User: My target is the sulfurtransferase TusD from Buchnera aphidicola subsp. Baizongia pistaciae.

Its sequence: MNYTVLVIGPPYSTQNSTSAFLFSRAVILNHHKLLSIFFYCDGALNANKFISPNFNECNLVEEWTWLHNKYLVKLCVCVSAALRRGVIDVVSNTKQNKNIKVGNLKSSFFLTGLGEFSNYLKISDRVIQF

My starting antibody Fv: VH: QVQLVQSGAEVKKPGASVKVSCKASGYTITDHEMNWMRQAPGQGLEWMGWIVAKRGLITYADKFQGRVTFTLDTSISTAYMELSRLRSDDTAVYYCARLRYADTNEKDYWGQGTLVTVSS VL: DVVMTQSPLSLPVTLGQPASISCRSSQSLVYADGRNILHWYLQKPGQSPQLLIYLASNRDSGVPDRFSGSGSGTDFTLKISRVEAEDVGVYYCMQSGILPYTFGQGTKLEIK

The two are predicted to dock like this:
């Protein structure tokens, strides 16, 4: 089956993102396809490459990146949700302030709009929200 | 440069166990998964499973579940595959490999292979 | 399990002639971005398998441009535009998108 996962809860403050990752990994381990993960609302914080987990927590940014690198899982981040939470790529950050040439978006994540999410809904057999 | 060097050929009797080593150099062995494959004489390749030590994940192909164990010794950068209750149809060349990920510019790295012969 | 079926299993070829190997998967290997997690390997006599083509159509570094891969979904093809003596060996398709990872049976390429 083809899966898409929607993540609206933040990493580390709640269990939403951790549960979403564990479910996403289980989809693959149970011989299914995971097409995409869409990060919206506070879920957009998952894409911040500078987030530093506590010593007893997994690094969710690196775990999401592993899914992308290994299985081509598309890590889509709602652009407006990301910007409102200070998650920004180099290009967008430079446009907001031309003296700032850095971004904190992990390179495995893609800033997207709702059109991309709609496309994944059309081709997925299951959509699960966390 | 990344290199995988395996232990030498072994001859075993049915019912015994074999433990093949795979020494990694040129990278930190826990940073990438280690895959194990085998190839019976004159036949094709078969995936046995993988160990992803950084994530605490081990997967065995169903055919080998219950007979195979993957381990790592990080102090000597060595992966191990142990196959128990050997049968004559376990005669094969066994490979360790660090397979490239789908969306990276990494390369495949394969060990040279270890012939395990199971004969009465 | 995804079954990978290669054809032909034996491929005798005259030097300099083209060669073509087919691989069919029992399940679609395409992902959302249109890429397919399907790879081609060459195992030369007495050697470990070596990667030729990854993601259906991309040559690994150092692989000559006479090798090309194509196909999508369930049907894939490896082509050699002009076979050379060094191309002798067994060719495998392999999928790594769906656990367990599976290989085709192999196609033995020989020079006539």
């Amino acid at each position: 089956m083809n899966y898409t996962v929607l993540v609206i809860g933040p990493p580390y403050s709640t269990q939403n993102s951790t549960s979403a990752f564990l479910f996403s990994r289980a989809v693959i381990l149970n011989h299914h396809k995971l097409l995409s993960i869409f990060f919206y609302c506070d879920g957009a914080l998952n894409a911040n490459k500078f987030i530093s987990p506590n010593f007893n927590e997994c690094n969710l940014v690196e775990e999401w990146t592993w899914l992308h690198n290994k299985y081509l899982v598309k890590l889509c981040v709602c652009v407006s949700a990301a910007l409102r939470r200070g998650v920004i790529d180099v290009v967008s950050n430079t446009k907001q302030n031309k003296n700032i040439k850095v971004g904190n978006l992990k390179s495995s994540f893609f800033l997207t709009g709702l059109g991309e999410f709609s496309n994944y809904l059309k081709i997925s057999d299951r959509v699960i929200q966390f | 440069q990344v290199q995988l060097v395996q232990s030498g050929a072994e001859v075993k009797k049915p019912g015994a166990s074999v433990k093949v080593s795979c020494k990694a150099s040129g990278y930190t062995i826990t940073d990438h998964e280690m895959n194990w494959m085998r190839q019976a004489p004159g036949q094709g390749l078969e995936w046995m499973g993988w160990i992803v030590a950084k994530r605490g994940l081990i997967t065995y192909a169903d055919k080998f579940q219950g007979r195979v164990t993957f381990t790592l010794d990080t102090s000597i950068s060595t992966a191990y595959m142990e196959l128990s209750r050997l049968r004559s149809d376990d005669t094969a060349v066994y490979y360790c490999a660090r397979l490239r990920y789908a969306d990276t510019n990494e390369k495949d790295y394969w060990g040279q292979g270890t012939l395990v012969t199971v004969s009465s | 399990d995804v079954v990978m079926t290669q054809s032909p299993l034996s491929l005798p070829v005259t030097l300099g002639q083209p060669a073509s190997i087919s691989c069919r998967s029992s399940q679609s290997l395409v992902y959302a971005d249109g890429r397919n997690i399907l790879h081609w390997y060459l195992q030369k006599p007495g050697q470990s398998p070596q990667l030729l083509i990854y993601l259906a159509s991309n040559r690994d570094s150092g692989v000559p441009d006479r090798f090309s891969g194509s196909g999508s979904g369930t049907d894939f093809t490896l082509k050699i535009s002009r076979v050379e003596a060094e191309d002798v060996g067994v060719y495998y398709c392999m999928q790594s998108g769906i656990l367990p990872y599976t290989f085709g049976q192999g196609t033995k390429l020989e020079i006539k």

Where does the antibody sit?

Reply: On a site made largely of helices and loops. The heavy chain meets target Glu63, Trp66 and His68 through Lys70, while the light chain covers target His31, Lys33 and Tyr71. Both reach target Leu72. Numbering is sequential along each chain. All structures and outcomes here are computed predictions, untested by experiment.

User: Call the best design so far the template. Light Ser28 makes a backbone hydrogen bond to target Lys33, which light Leu29 grazes. Verdict on light S28E + L29W?

Reply: Predicted to be severely detrimental. No reliable pose emerges. Tryptophan may crowd CDR-L1, though the mutations cannot be separated.

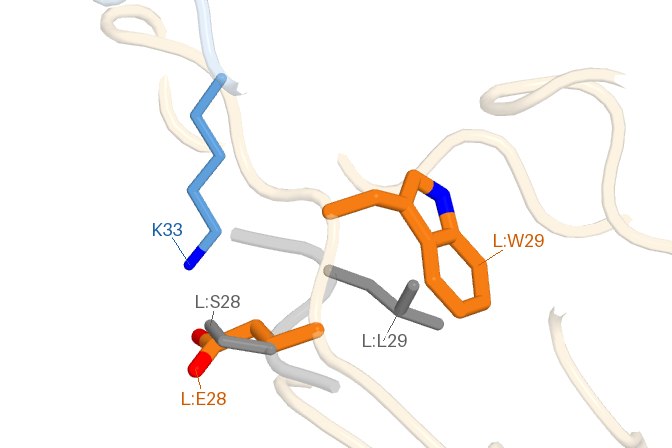
Light S28E + L29W beside target Lys33, with old side chains gray, new ones orange and target residues blue. Dashes in these pictures mark polar contacts in a single prediction; the text goes by what most predictions agree on, which may be fewer bonds.

User: Heavy Arg55 salt-bridges target Glu63 and rests on Trp66; light Val30's backbone bonds to target Lys33. Does heavy R55L + light V30Q at least match the template?

Reply: No, its predicted binding falls far short, with no dependable pose. Leucine cannot keep the polar link to Glu63, which may contribute.

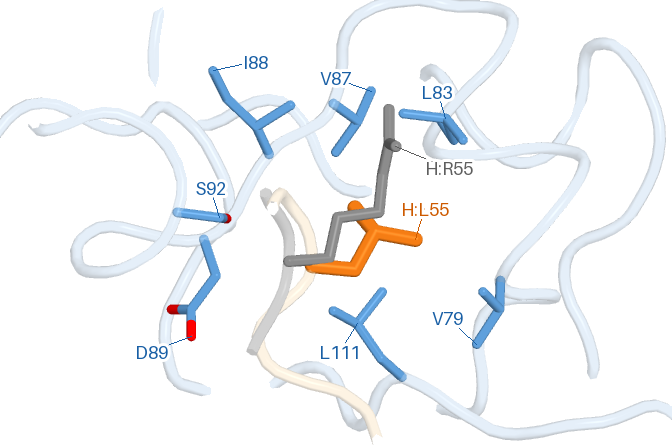
Heavy R55L near target Val79, Leu83 and Ile88, with the old binder overlaid on the new pose.

User: Heavy Ala102 and Asp103 bond backbone to backbone with target Asn69 and touch Leu72. The aspartate also bonds to target His68, and light Ile98 touches target His31. Any binding penalty from heavy A102P + heavy D103N + light I98L?

Reply: None; the prediction is a bonus, and this becomes the template. Heavy Pro102 lies against target Lys70. Heavy Asn103 keeps the aspartate's bonds and adds one to target His68's backbone, while light Leu98 still touches target His31. An amide can donate a hydrogen bond where a carboxylate cannot, which may explain part of the gain.

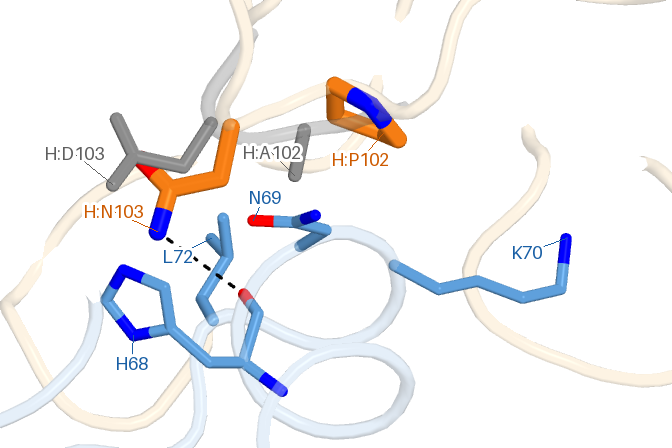
Heavy A102P + D103N with target His68, Asn69, Lys70 and Leu72.

User: Heavy Val52 has no stable contact, light Ala32 touches target Leu35, and light Tyr101 hydrogen-bonds to target Lys70. Does heavy V52D + light A32S + light Y101D bind more tightly than the template?

Reply: No, far less tightly in the prediction. Its placement is too uncertain for contacts to explain why.

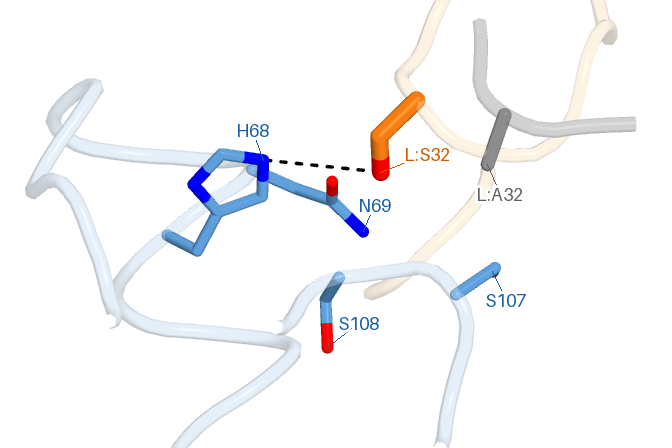
Light A32S near target His68, Asn69 and Ser107, with the old binder overlaid on the new pose.

User: Verdict on just heavy V52D + light A32S, keeping the tyrosine?

Reply: Beneficial, as modelled, and both carry forward. Light Ser32 bonds to target Leu72's backbone and touches Lys74, while heavy Asp52 only brushes target Trp66. The small hydroxyl plausibly suits that backbone. The comparison also implicates light Y101D in the preceding loss.

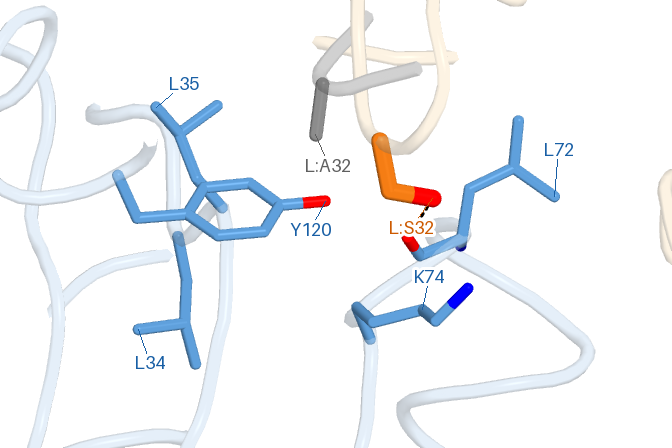
Light A32S with target Leu35, Leu72 and Lys74.

User: Neither heavy Gly56 nor heavy Leu99 consistently touches the target. Is heavy G56D + L99F at least as good as the template?

Reply: Yes, it is predicted to match it, so the template stays. Neither new side chain engages the target, which probably explains the tie.

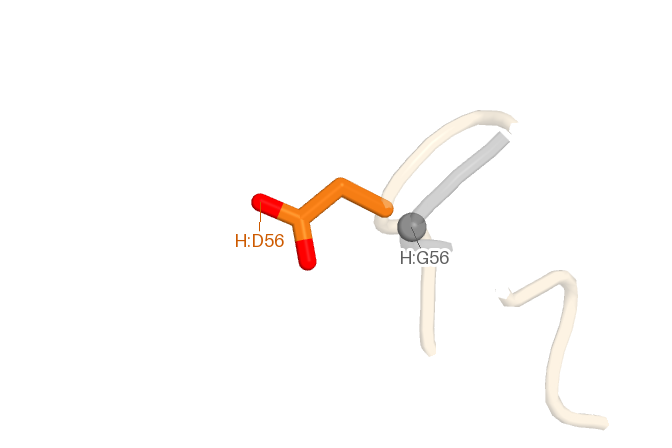
Heavy G56D, with no target residue close enough to draw.

User: Light Arg35 lies against target Leu72, and light Tyr101 now only skims target Lys70 and Tyr71. Any penalty from light R35K + Y101D?

Reply: Yes, a large predicted penalty, with no trustworthy pose. Suspicion again falls on Y101D: in this template, the ring may support the antibody's own structure.

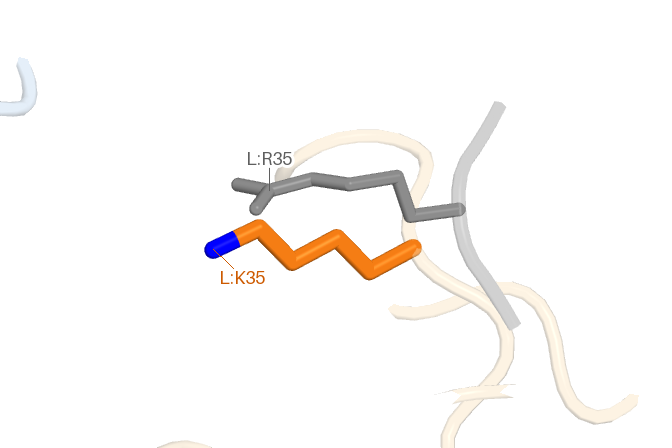
Light R35K, with the old binder overlaid on the new pose and no target residue nearby.

User: Heavy Asn103 bonds to target His68 and Asn69. Light Asp33 salt-bridges target Lys74 but sits near the like-charged Glu116. Does heavy N103D + light D33A bind more tightly?

Reply: No, less tightly by prediction. Heavy Asp103 keeps those hydrogen bonds but stops packing against target Asn69, and light Ala33 merely grazes target Tyr120. Losing the salt bridge is a likely cost, though it is not isolated.

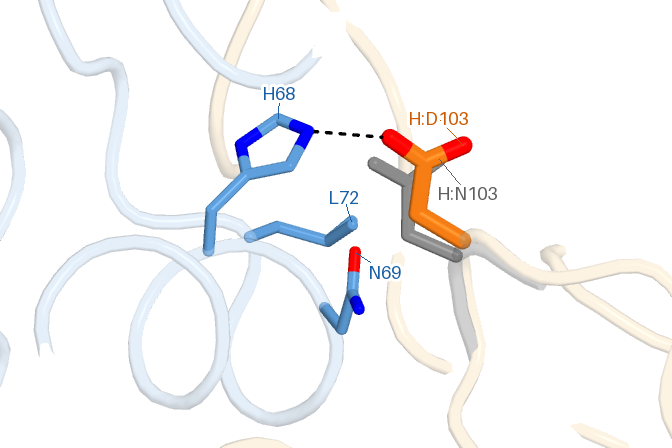
Heavy N103D with target His68, Asn69 and Leu72.

User: Heavy Leu57 touches target Arg25, while light Val30 and Ser32 bond to target Lys33 and Leu72, respectively. Verdict on heavy L57Q + light V30Q + light S32Y?

Reply: Detrimental, as computed. Heavy Gln57 touches target Leu29, and light Tyr32 spreads over target Leu72, Lys74 and Phe110 without serine's hydrogen bond. Light positions 28 and 30 both lose their backbone bonds to target Lys33, suggesting that extra bulk displaces CDR-L1.

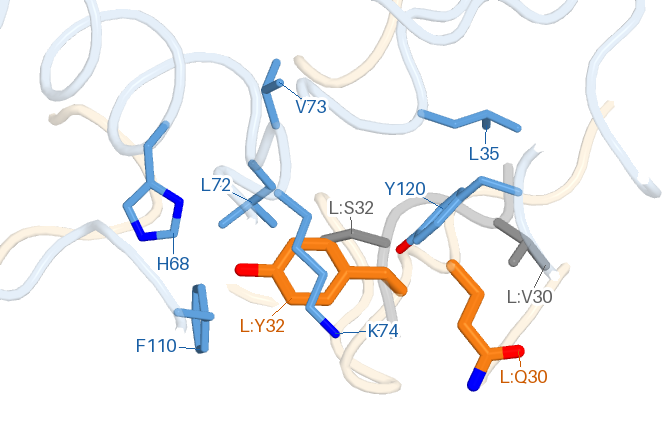
Light V30Q + S32Y with target Leu72, Lys74 and Phe110.

User: Heavy Lys107 has no lasting contact, and light Arg35 touches target Leu72. Does heavy K107G + light R35K reach the template's level?

Reply: Yes, it matches in the prediction, without replacing it. Light Lys35 still lies against Leu72, so either long side chain seems to serve.

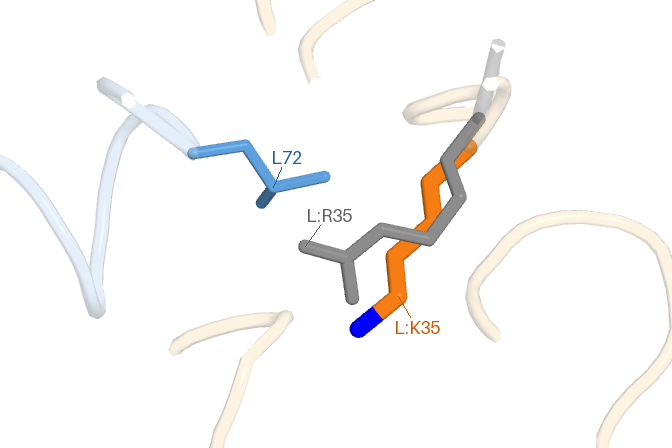
Light R35K beside target Leu72.

User: Any penalty from heavy G56D + light R35K, changing that same arginine and the noncontacting glycine?

Reply: None; there is a slight predicted bonus, making this the template. Light Lys35 keeps target Leu72, heavy Asp56 stays off the target, and neighboring heavy Leu57 gains target Leu29. That contact also appears in the tied variants, so it does not explain the edge.

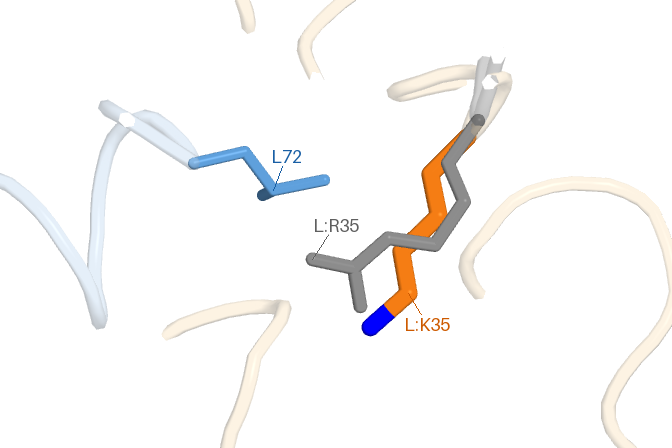
Light R35K with target Leu72.

User: Light Ser28's backbone bonds to target Lys33, and light Leu98 nestles against target His32 and Lys33. Does light S28Q + L98N tighten binding?

Reply: No, predicted binding weakens. Light Gln28 retains its bond, but light Asn98 disengages and light Val30 loses its bond to Lys33. Position 98 probably needs a nonpolar side chain.

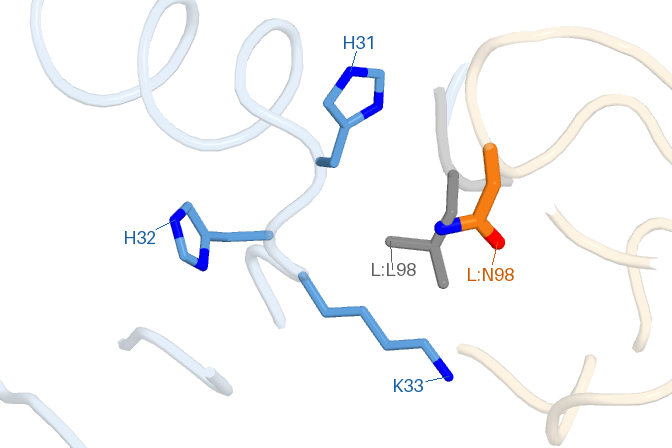
Light L98N with target His31, His32 and Lys33.

User: Heavy Arg55 pairs with target Glu63 and touches Trp66; light Val30 bonds to target Lys33. Verdict on heavy R55Q + light V30L?

Reply: Neutral in the prediction, so the template stands. Heavy Gln55 hydrogen-bonds to target Glu63 and Arg25 and still touches Trp66, while light Leu30 keeps the backbone bond. Neutral hydrogen bonds can apparently replace this salt bridge.

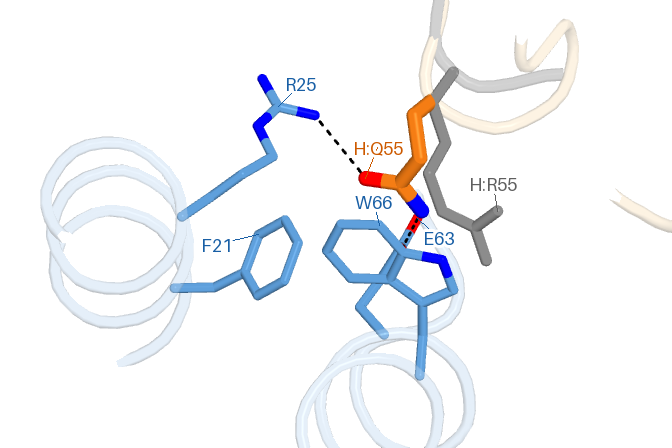
Heavy R55Q with target Arg25, Glu63 and Trp66.

User: Heavy Asn103 bonds to target His68 and Asn69, and light Ser32 to target Leu72. Is heavy N103D + light S32A at least as good as the template?

Reply: Yes, a predicted match, and neither is kept. Heavy Asp103 only brushes target Leu72, but light Ala32 bonds to that leucine backbone to backbone and touches target Lys74. The hydroxyl seems dispensable; the contacts do not explain why losing the heavy-chain bonds costs so little.

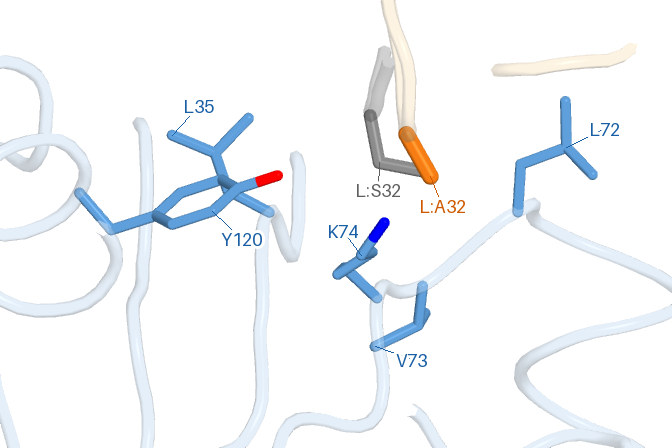
Light S32A with target Leu35, Leu72 and Lys74.

User: Heavy Leu57 touches target Arg25 and Leu29, and light Leu55 touches target Leu72. Any penalty from heavy L57W + light L55W?

Reply: Yes, a steep one is predicted. Heavy Trp57 additionally reaches target Trp66 and Tyr71, but the pose shifts, light Trp55 loses contact, and both CDR-L1 backbone bonds to target Lys33 disappear. The rings may be too bulky for the original fit.

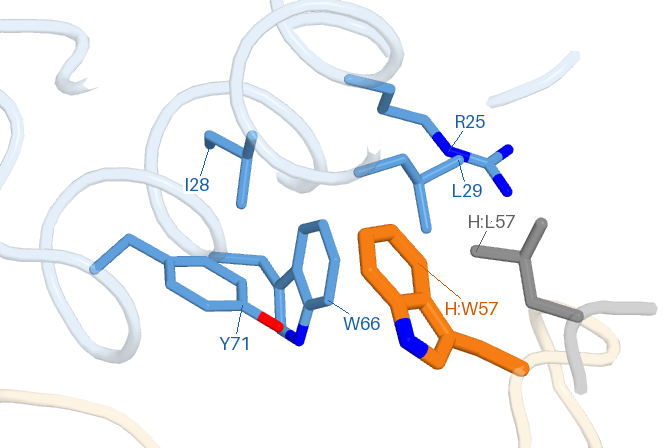
Heavy L57W with target Arg25, Leu29, Trp66 and Tyr71.

User: Light Leu99 touches target Leu29 and bonds through its backbone to His31; light Tyr101 skims target Lys70 and Tyr71. Does light L99N + Y101E bind more tightly?

Reply: No, far less tightly as modelled. Light Asn99 bonds to target Ile28 and His31, and light Glu101 to target Tyr71. However, the antibody moves, and heavy Glu33 and Tyr101 lose packing against the target. The new bonds seemingly fail to repay that loss.

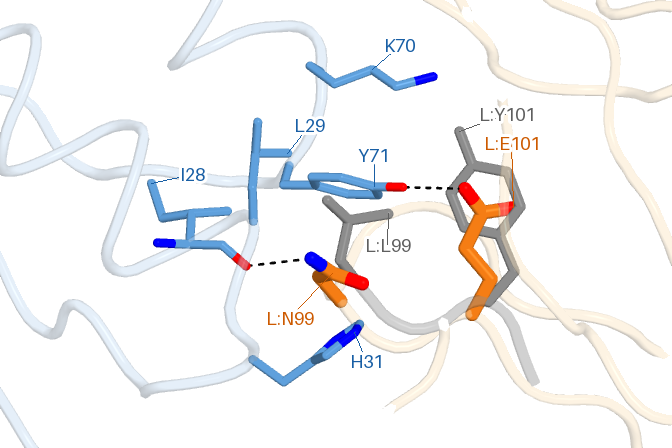
Light L99N + Y101E near target Ile28, His31 and Tyr71, with the old binder overlaid on the new pose.

User: Heavy Lys107 remains off the target, and light Tyr101 still skims target Lys70 and Tyr71. Verdict on heavy K107G + light Y101D?

Reply: Predicted to be beneficial, and it becomes the template. Neither new residue holds a target contact, though heavy Asn103 gains packing against target His68. Contacts leave the gain largely unexplained. Both earlier Y101D variants retain heavy Lys107, so glycine may let the loops accommodate the aspartate, but their templates differ elsewhere too.

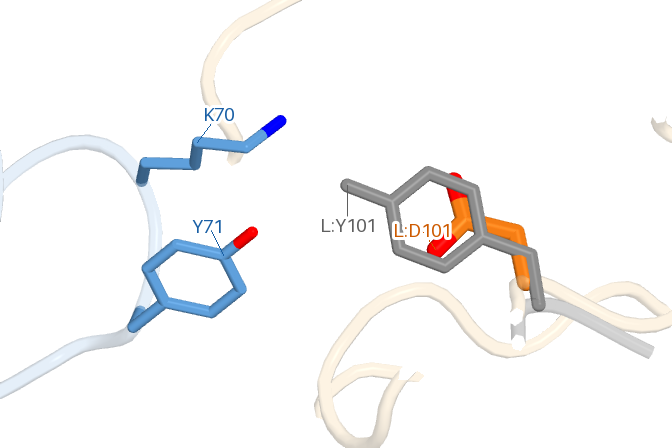
Light Y101D with target Lys70 and Tyr71.

User: Light Ile37 touches target Tyr71 and Leu72, light Leu55 touches that leucine too, and light Gly97 grazes target Tyr71. Does light I37Y + L55W + G97Y hold the template's level?

Reply: No, it is predicted to fall far short. Light Tyr97 gains target Lys33, but light Tyr37 loses target Tyr71 and light Trp55 again disengages. Heavy Glu33 also loses its salt bridge to target Lys70. Crowding by the added rings is a plausible cause.

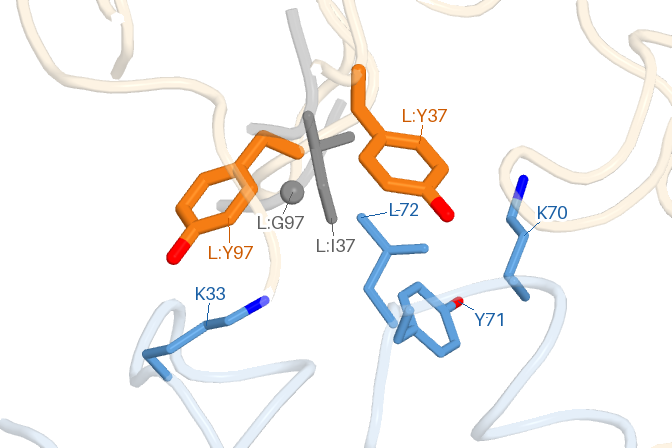
Light I37Y + G97Y with target Lys33, Lys70, Tyr71 and Leu72.

User: Heavy Gly107 has no stable contact, light Asp33 pairs with target Lys74, and light Lys35 touches target Leu72. Any penalty from heavy G107K + light D33A + light K35R?

Reply: Yes, a large predicted penalty, with the pose unresolved. Alanine cannot form the salt bridge, and heavy Lys107 is again combined with light Asp101. Either could contribute.

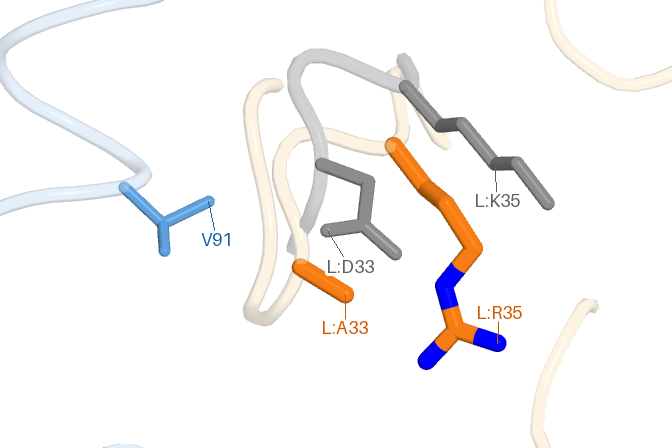
Light D33A + K35R near target Val91, with the old binder overlaid on the new pose.

User: Which design comes out best overall?

Reply: The template carrying heavy V52D + G56D + A102P + D103N + K107G and light A32S + R35K + I98L + Y101D. It is predicted to bind far better than the start, with a confidently modelled interface.

Its sequence: VH: QVQLVQSGAEVKKPGASVKVSCKASGYTITDHEMNWMRQAPGQGLEWMGWIDAKRDLITYADKFQGRVTFTLDTSISTAYMELSRLRSDDTAVYYCARLRYPNTNEGDYWGQGTLVTVSS VL: DVVMTQSPLSLPVTLGQPASISCRSSQSLVYSDGKNILHWYLQKPGQSPQLLIYLASNRDSGVPDRFSGSGSGTDFTLKISRVEAEDVGVYYCMQSGLLPDTFGQGTKLEIK

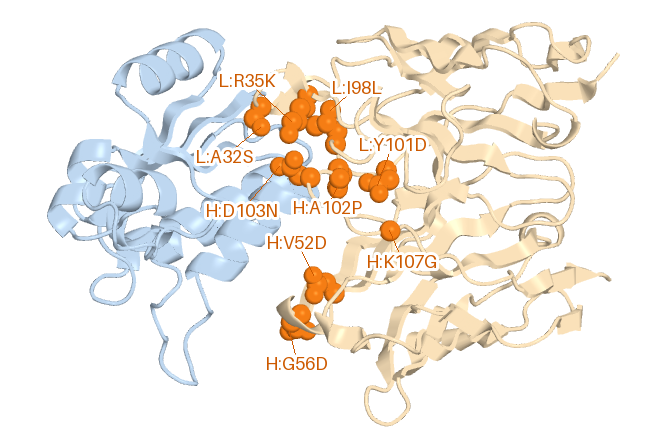
The final complex, with the target pale blue, the binder pale orange and mutated side chains as orange spheres.

User: What does this target want from a binder?

Reply: The predictions favor acidic partners for two target lysines: heavy Glu33 for Lys70 and light Asp33 for Lys74. Along the target helix, they favor packing from heavy Trp50, Tyr101 and Pro102, and a long polar residue, arginine or glutamine, at heavy 55. Asparagine suits heavy 103, although aspartate can be tolerated.

On the light chain, they favor Tyr31, Ile37, Leu55 and a lysine or arginine at 35 around target Leu72, a small residue at light 32, and aliphatic side chains at light 98 and 99. The backbones of light 28 and 30 should stay within reach of target Lys33.

They disfavor variants that add large rings to the interface or make light 98 or 99 polar, even when new contacts appear. An acid at light 101 is favored only alongside heavy Gly107, so keep that pair together.